Target, an LprI family lysozyme inhibitor from Enterobacterales (possibly a single domain of it): MKKILVFLLVMSPAAYVSASECGDAMTQSAMNECVLKEYKASDKTLNQTYREVFKHTEGDQRKLLKAAQNAWIGYRDSDCKFQSYRSGEGAVRPMNMALCLKEKTIQRTTELKKMLDCPEGDVSCPI

Starting binder, a nanobody: QVQLQESGGGLVQAGGSLRLSCAASGNISRIIWGGWYRQAPGKERELVASIFQDGSTDYADSVKGRFTISRDNAKNTVYLQMNSLKPEDTAVYYCAAVVKLSEGSPYPGTDLGFYWGQGTQVTVSS

Backbone model:
Amino acid sequence: MKKILVFLLVMSPAAYVSASECGDAMTQSAMNECVLKEYKASDKTLNQTYREVFKHTEGDQRKLLKAAQNAWIGYRDSDCKFQSYRSGEGAVRPMNMALCLKEKTIQRTTELKKMLDCPEGDVSCPI
Amino acid sequence: QVQLQESGGGLVQAGGSLRLSCAASGNISRIIWGGWYRQAPGKERELVASIFQDGSTDYADSVKGRFTISRDNAKNTVYLQMNSLKPEDTAVYYCAAVVKLSEGSPYPGTDLGFYWGQGTQVTVSS
């Protein structure tokens, strides 16, 4: 696998954000709003990617995919509540919750996209 | 990899002063939000002071007028100046920060992160 060439070639202009715009927010309130919007956008992309993977499944495999995704959603939401608990009161907790949710959601989307990028005929790929 | 290292804790008599430092190191471009928390035995951890990248600050009522949070952006360091210390200020003090990472993440859009320090003991004797 030529990881350097693949990284440069896979930068999609349509869905790619190389850096978060939220790092330039001038207030805590603006930061919180920005990270929440980024999380919601990442969740939408996840669901789109999941539907594409779903189309490549049928029968028992489809049931397994759905069960895995539902378990992962429960993990994401619960773990981010756990991770953000110690942020305490105030506006910092929802900021950290949204950052956690976004990061996990993007990572899962990447995992699902790898399944779609398998070469045709590769029996080691799940779909 | 980001690490937050607290320093400046210790034993001090009531009415005294301490200055805590929190230095961020590793894969960091800048601190976006910095905060100091404290936790006394048997109590919940509480946010006592925070500073945002625009320089704006916020304080818990229990420390207003006595504690001052500040930052040095060139050193990626957040400070807590604690004056007029009381026995009630005895706690483990934790630094936390939201940082912008200096190198790209393997996942685009994940260049912001929240980190904790390990804590430093402050003990105020009467």

The site was mostly helical, spanning target residues from Ser20 to Glu38 and from Tyr85 to Thr110. The binder's CDR1 and CDR2 met mainly the first stretch, while CDR3 and a few framework residues reached the second. Numbering is sequential along each chain, not by an antibody scheme.

Nothing was measured: all structures and binding effects were computational predictions. Each variant was compared with the parent, the best design up to that point, and its swaps were kept only if it improved on it.

## Variant 1: Phe114Glu

Computed for Phe114Glu: much weaker binding to the target. In CDR3, Phe114 had rested against target Asn96, and the variant had no reliable pose. Trading the ring for a charge may have removed needed packing.

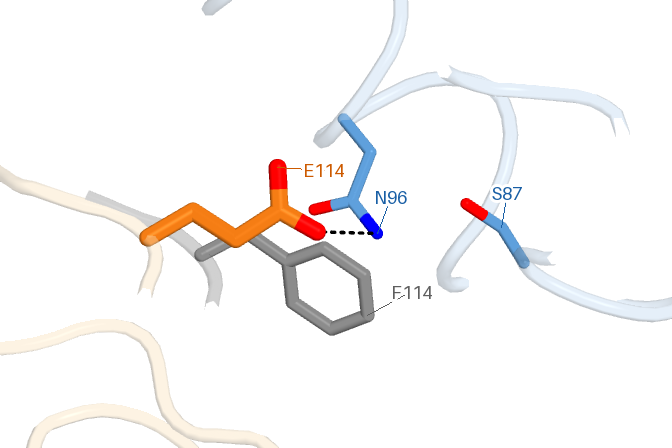
Phe114Glu near target Ser87 and Asn96, with the old side chain gray, the new one orange and target residues blue. In every panel, a dashed line is a polar contact in that particular model; a bond that most other predictions lack is treated as absent in the text.

## Variant 2: Ser105Ala

There was reason to expect that Ser105Ala would make binding stronger, and this variant became the parent. Neither side chain held a steady target contact from this CDR3 position, so any benefit was presumably indirect, perhaps through loop shape.

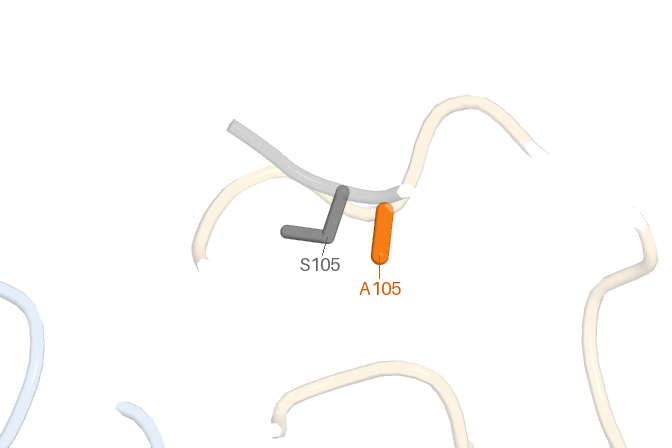
Ser105Ala, with no target residue close enough to draw.

## Variant 3: Phe114Glu

The predicted consequence of Phe114Glu on the new parent was a large loss in complex formation. Again, replacing the ring that lay on target Asn96 left no dependable pose. Ala105 had not made the swap tolerable.

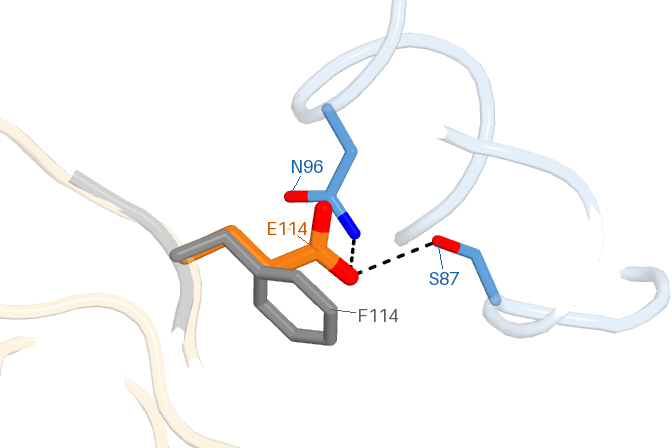
Phe114Glu near target Ser87 and Asn96.

## Variant 4: Leu101Tyr/Tyr107Asn

With Leu101Tyr/Tyr107Asn, both in CDR3, predicted binding went down. Position 101 had no steady contact either way. Tyr107 had spread over target Ile106, Gln107 and Thr110, whereas the smaller Asn107 leaned on and hydrogen-bonded to target Glu103. Binder Thr110, Asp111 and Leu112 also lost contacts. The new bond probably did not repay the lost packing, though Tyr101 may have contributed.

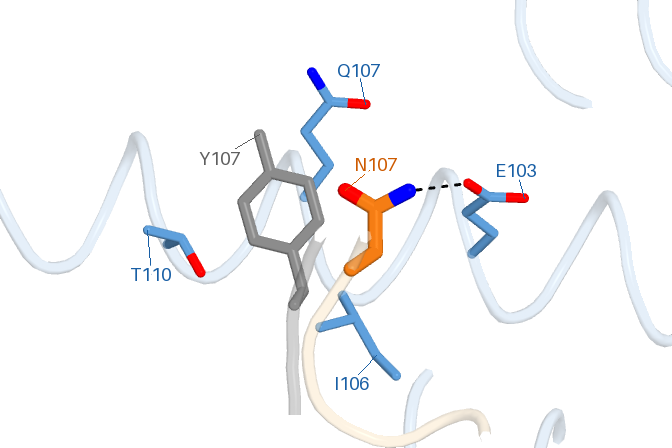
Tyr107Asn near target Glu103, Ile106, Gln107 and Thr110.

## Variant 5: Thr110Ile/Phe114Glu

Computed for Thr110Ile/Phe114Glu: tighter binding, and both CDR3 swaps were carried forward. Ile110 sat against target Glu103 and Ile106 as threonine had, but with a more hydrophobic surface. Glu114 still touched target Asn96, added a hydrogen bond to it and formed a salt bridge with target Arg86. An unfavorable approach of binder Arg45 to Arg86 disappeared, although binder Tyr107 and Leu112 lost some packing.

Since Phe114Glu alone had fared badly, Ile110 may have steadied the loop enough for the glutamate to find its partners. Thr110Ile was not tried alone.

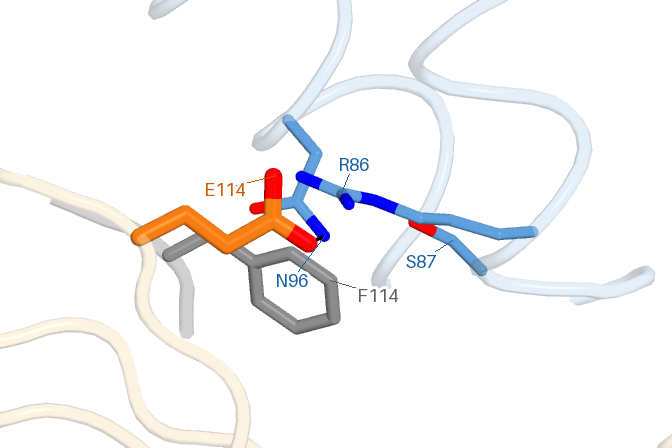
Phe114Glu near target Arg86, Ser87 and Asn96.

## Variant 6: Arg30Asn

There was reason to expect that Arg30Asn would make binding far weaker. From CDR1, Arg30 had formed a salt bridge with target Asp24 and a hydrogen bond to the backbone of target Gly23. No credible pose remained, probably because asparagine lacks both the charge and the reach.

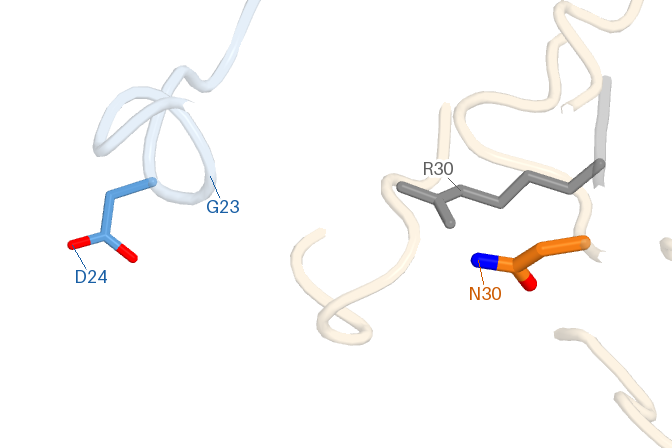
Arg30Asn near target Gly23 and Asp24.

## Variant 7: Asp111Arg/Glu114Tyr

For Asp111Arg/Glu114Tyr, the modelled effect on complex formation was a large loss, with no settled pose. In CDR3, Asp111 had touched target Ser20 and lain near the like-charged target Glu38. Arginine could have eased that repulsion, but it is much bulkier, and Tyr114 could not keep the salt bridge to target Arg86. Either swap could have been responsible.

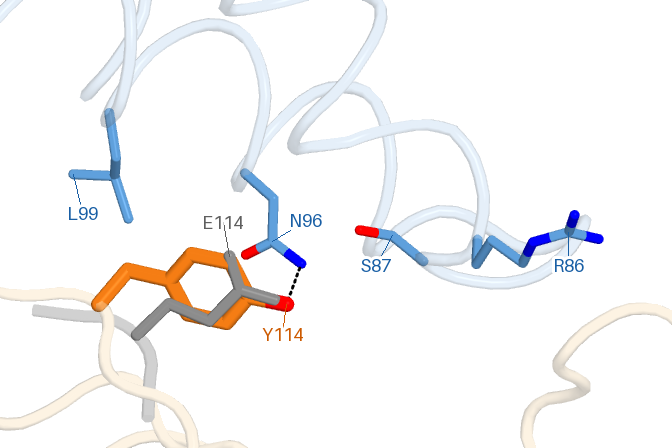
Glu114Tyr near target Arg86, Ser87, Asn96 and Leu99.

## Variant 8: Ser29Arg

With Ser29Arg, predicted binding stayed about where it was, and the swap was not kept. Neither residue engaged the target steadily from this CDR1 position, so the added charge apparently found no partner.

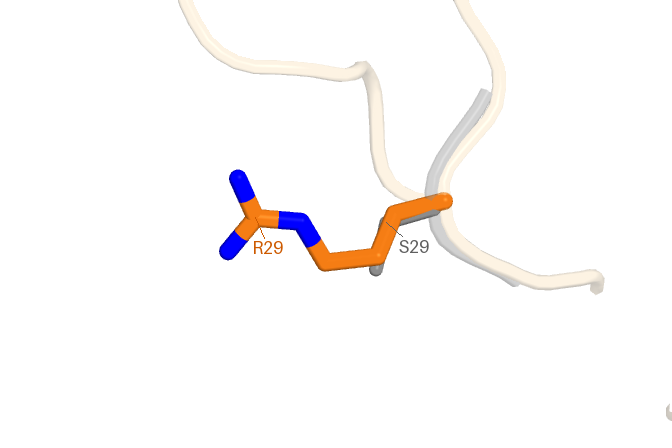
Ser29Arg, with no target residue within drawing range.

## Variant 9: Val98Ser/Asp111Asn

Computed for Val98Ser/Asp111Asn: much weaker binding, without a trustworthy pose. Val98, in CDR3, had nestled against target Met95 and Leu99, a hydrophobic patch poorly suited to serine. Asn111 removed the negative charge near target Glu38, but any relief was insufficient, and this swap may itself have done harm.

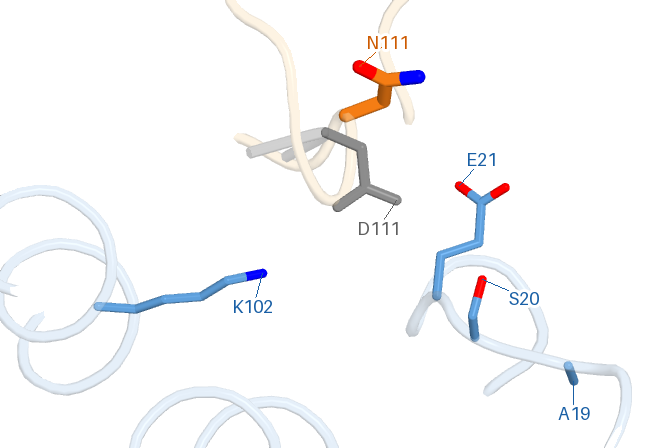
Asp111Asn near target Ala19, Ser20, Glu21 and Lys102.

## Variant 10: Asp54Tyr/Pro108Trp

Asp54Tyr/Pro108Trp was expected to make binding far weaker. Asp54 in CDR2 had only grazed target Met26, and Pro108 in CDR3 only grazed target Ile106, so lost contacts hardly explained the lack of a reliable pose. The large rings may have crowded the interface, or the loop may have needed proline's rigidity.

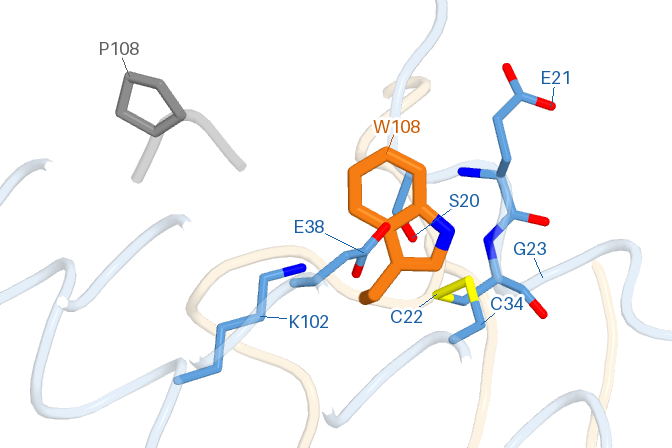
Pro108Trp, with the variant laid onto the parent's pose, and target Ser20 to Gly23, Cys34, Glu38 and Lys102.

## Variant 11: Ile32Glu/Phe52Leu

The predicted consequence of Ile32Glu/Phe52Leu was a large loss, and the pose became uncertain. Ile32 in CDR1 had lain against target Gly23 and Met31, while Phe52 in CDR2 covered target Met26, Thr27, Gln28 and Met31. A charge beside this largely nonpolar patch and a smaller side chain over it were both plausible costs.

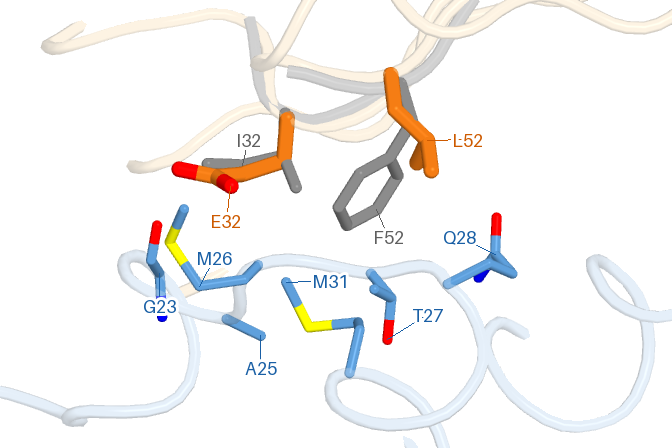
Phe52Leu and Ile32Glu, laid onto the parent's pose, with target Gly23, Ala25 to Gln28 and Met31.

## Variant 12: Trp33Tyr/Val98Leu

With Trp33Tyr/Val98Leu, modelled binding fell sharply and no convincing pose emerged. Trp33 in CDR1 had pressed on target Val92 and Met95, and Val98 on target Met95 and Leu99. Both swaps were conservative, which suggested that this patch depended on shape as well as hydrophobicity.

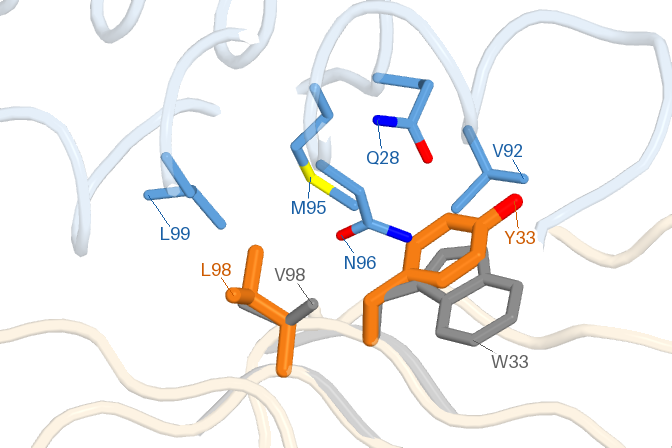
Trp33Tyr and Val98Leu, laid onto the parent's pose, with target Gln28, Val92, Met95, Asn96 and Leu99.

## Variant 13: Arg30Lys/Ile110Leu

Computed for Arg30Lys/Ile110Leu: weaker binding. Lys30 kept arginine's bonds to target Gly23 and Asp24. Leu110 kept the packing against target Glu103 and Ile106 and also reached target Lys102. The contacts therefore did not explain the decline.

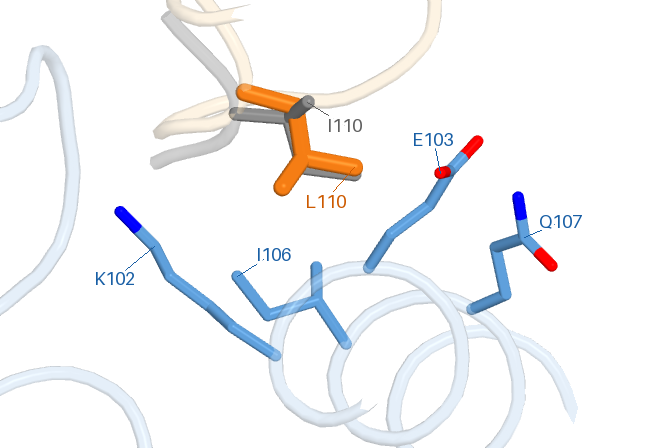
Ile110Leu near target Lys102, Glu103, Ile106 and Gln107.

## Variant 14: Pro108Met/Ile110Tyr

There was reason to expect that Pro108Met/Ile110Tyr would make binding much weaker. Pro108 had brushed target Ile106, and Ile110 had fitted against target Glu103 and Ile106. The variant could not be placed reliably, perhaps because methionine loosened the loop or tyrosine was too large.

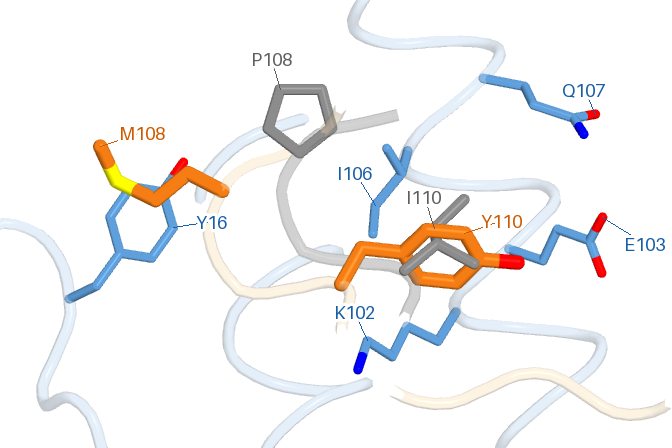
Ile110Tyr and Pro108Met near target Tyr16, Lys102, Glu103, Ile106 and Gln107.

## Variant 15: Tyr107Phe/Pro108Trp

For Tyr107Phe/Pro108Trp, the predicted effect on complex formation was a large loss. Tyr107 had touched target Gln107 and Thr110, but Phe107 kept only Thr110, while Trp108 leaned on Gln107. The pose shifted, binder Val98 left target Leu99, and binder Gly109 lost its backbone hydrogen bond to target Lys102. The bulky indole may have displaced the loop, though the missing hydroxyl could also have mattered.

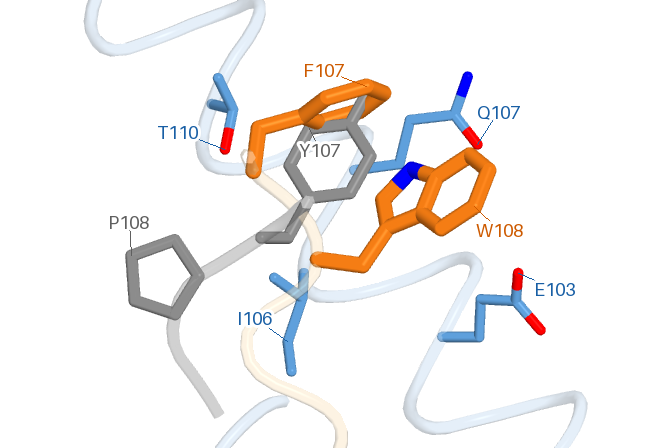
Tyr107Phe and Pro108Trp near target Glu103, Ile106, Gln107 and Thr110.

## Variant 16: Phe52Tyr/Glu114Tyr

With Phe52Tyr/Glu114Tyr, predicted binding dropped steeply, leaving no dependable pose. Tyr52 added a hydroxyl to the ring that had covered the patch around target Met31, and Tyr114 removed the charge that had paired with target Arg86. Both variants containing Glu114Tyr had fared badly, but neither isolated it.

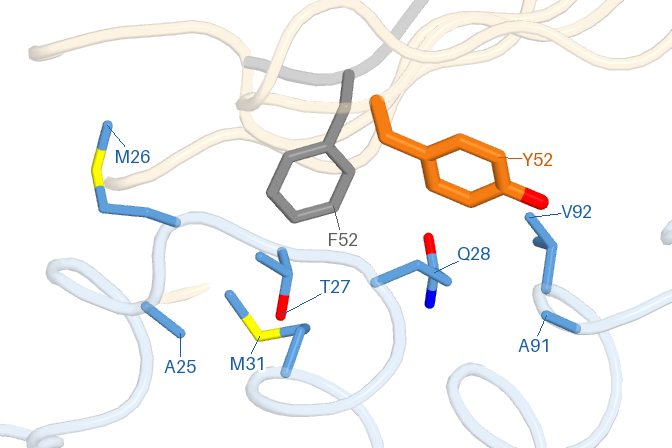
Phe52Tyr near target Ala25 to Gln28, Met31, Ala91 and Val92.

## Variant 17: Glu103Ser

Computed for Glu103Ser: essentially unaltered binding, so the parent stayed. This binder position in CDR3 had no steady target contact with either side chain, and its charge seemed dispensable.

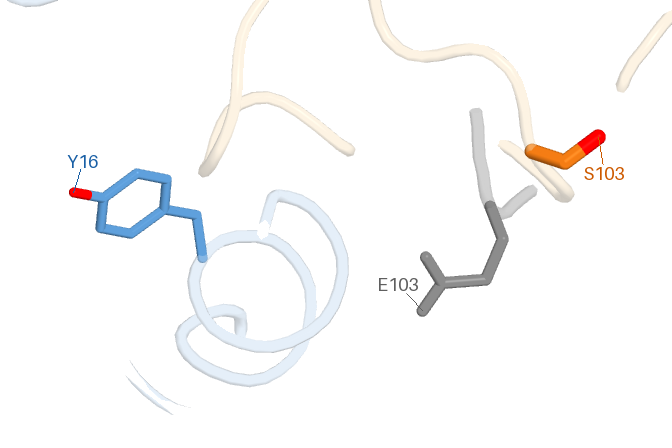
Glu103Ser near target Tyr16.

## Variant 18: Ser29Arg/Gly104Thr

Ser29Arg/Gly104Thr was expected to make binding stronger, and both swaps were kept. Neither position held a steady target contact before or after. Elsewhere, binder Tyr107 regained its packing on target Ile106, and binder Asp111 gained a salt bridge with target Lys102. Ser29Arg alone had changed little, which pointed to Thr104, by itself or with Arg29. Replacing a flexible glycine may have helped to organize CDR3.

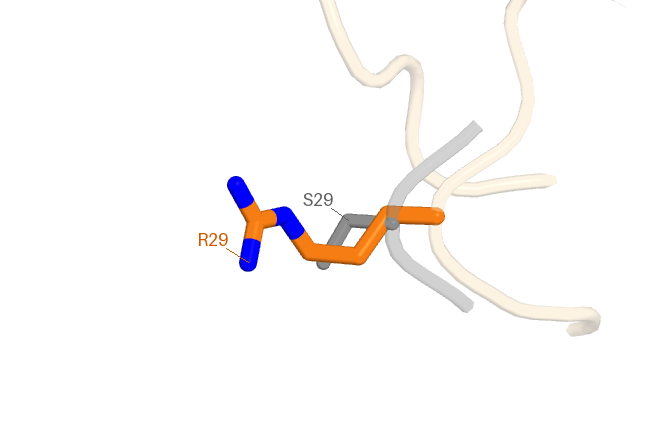
Ser29Arg, with no target residue near enough to show.

## The resulting design

The best design carried Ser29Arg/Gly104Thr/Ser105Ala/Thr110Ile/Phe114Glu: QVQLQESGGGLVQAGGSLRLSCAASGNIRRIIWGGWYRQAPGKERELVASIFQDGSTDYADSVKGRFTISRDNAKNTVYLQMNSLKPEDTAVYYCAAVVKLSETAPYPGIDLGEYWGQGTQVTVSS

It was predicted to bind far better than the starting nanobody, with moderate confidence in the modelled interface.

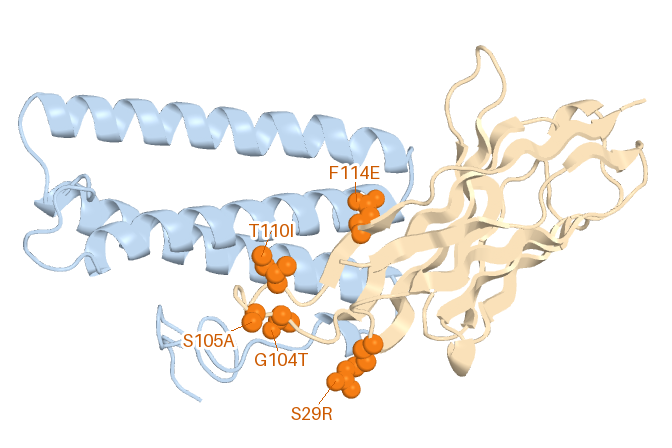
The final complex, with the target pale blue, the binder pale orange and side chains that differ from the start as orange spheres.

## What the target wants

The predictions favored closely fitted hydrophobic side chains on the binder: Ile32 and Phe52 around target Met31, Trp33 and Val98 over target Val92, Met95 and Leu99, and Tyr107 and Ile110 beside target Ile106. Around these, they favored a long positive side chain at binder position 30, preferably arginine, for target Asp24, and Asp111 for target Lys102. Glu114 suited target Arg86 and Asn96, but was favored only with Ile110 present. Ala105, and probably Thr104, appeared to help CDR3 without steadily touching the target.

The predictions argued against shortening and neutralizing Arg30, replacing Pro108 with a large residue, or putting polar groups on the hydrophobic patches. Even conservative swaps at the packed positions fared poorly. Most of these swaps came in pairs, so the evidence for keeping the fitted surface as a whole was firmer than that for any single residue in it.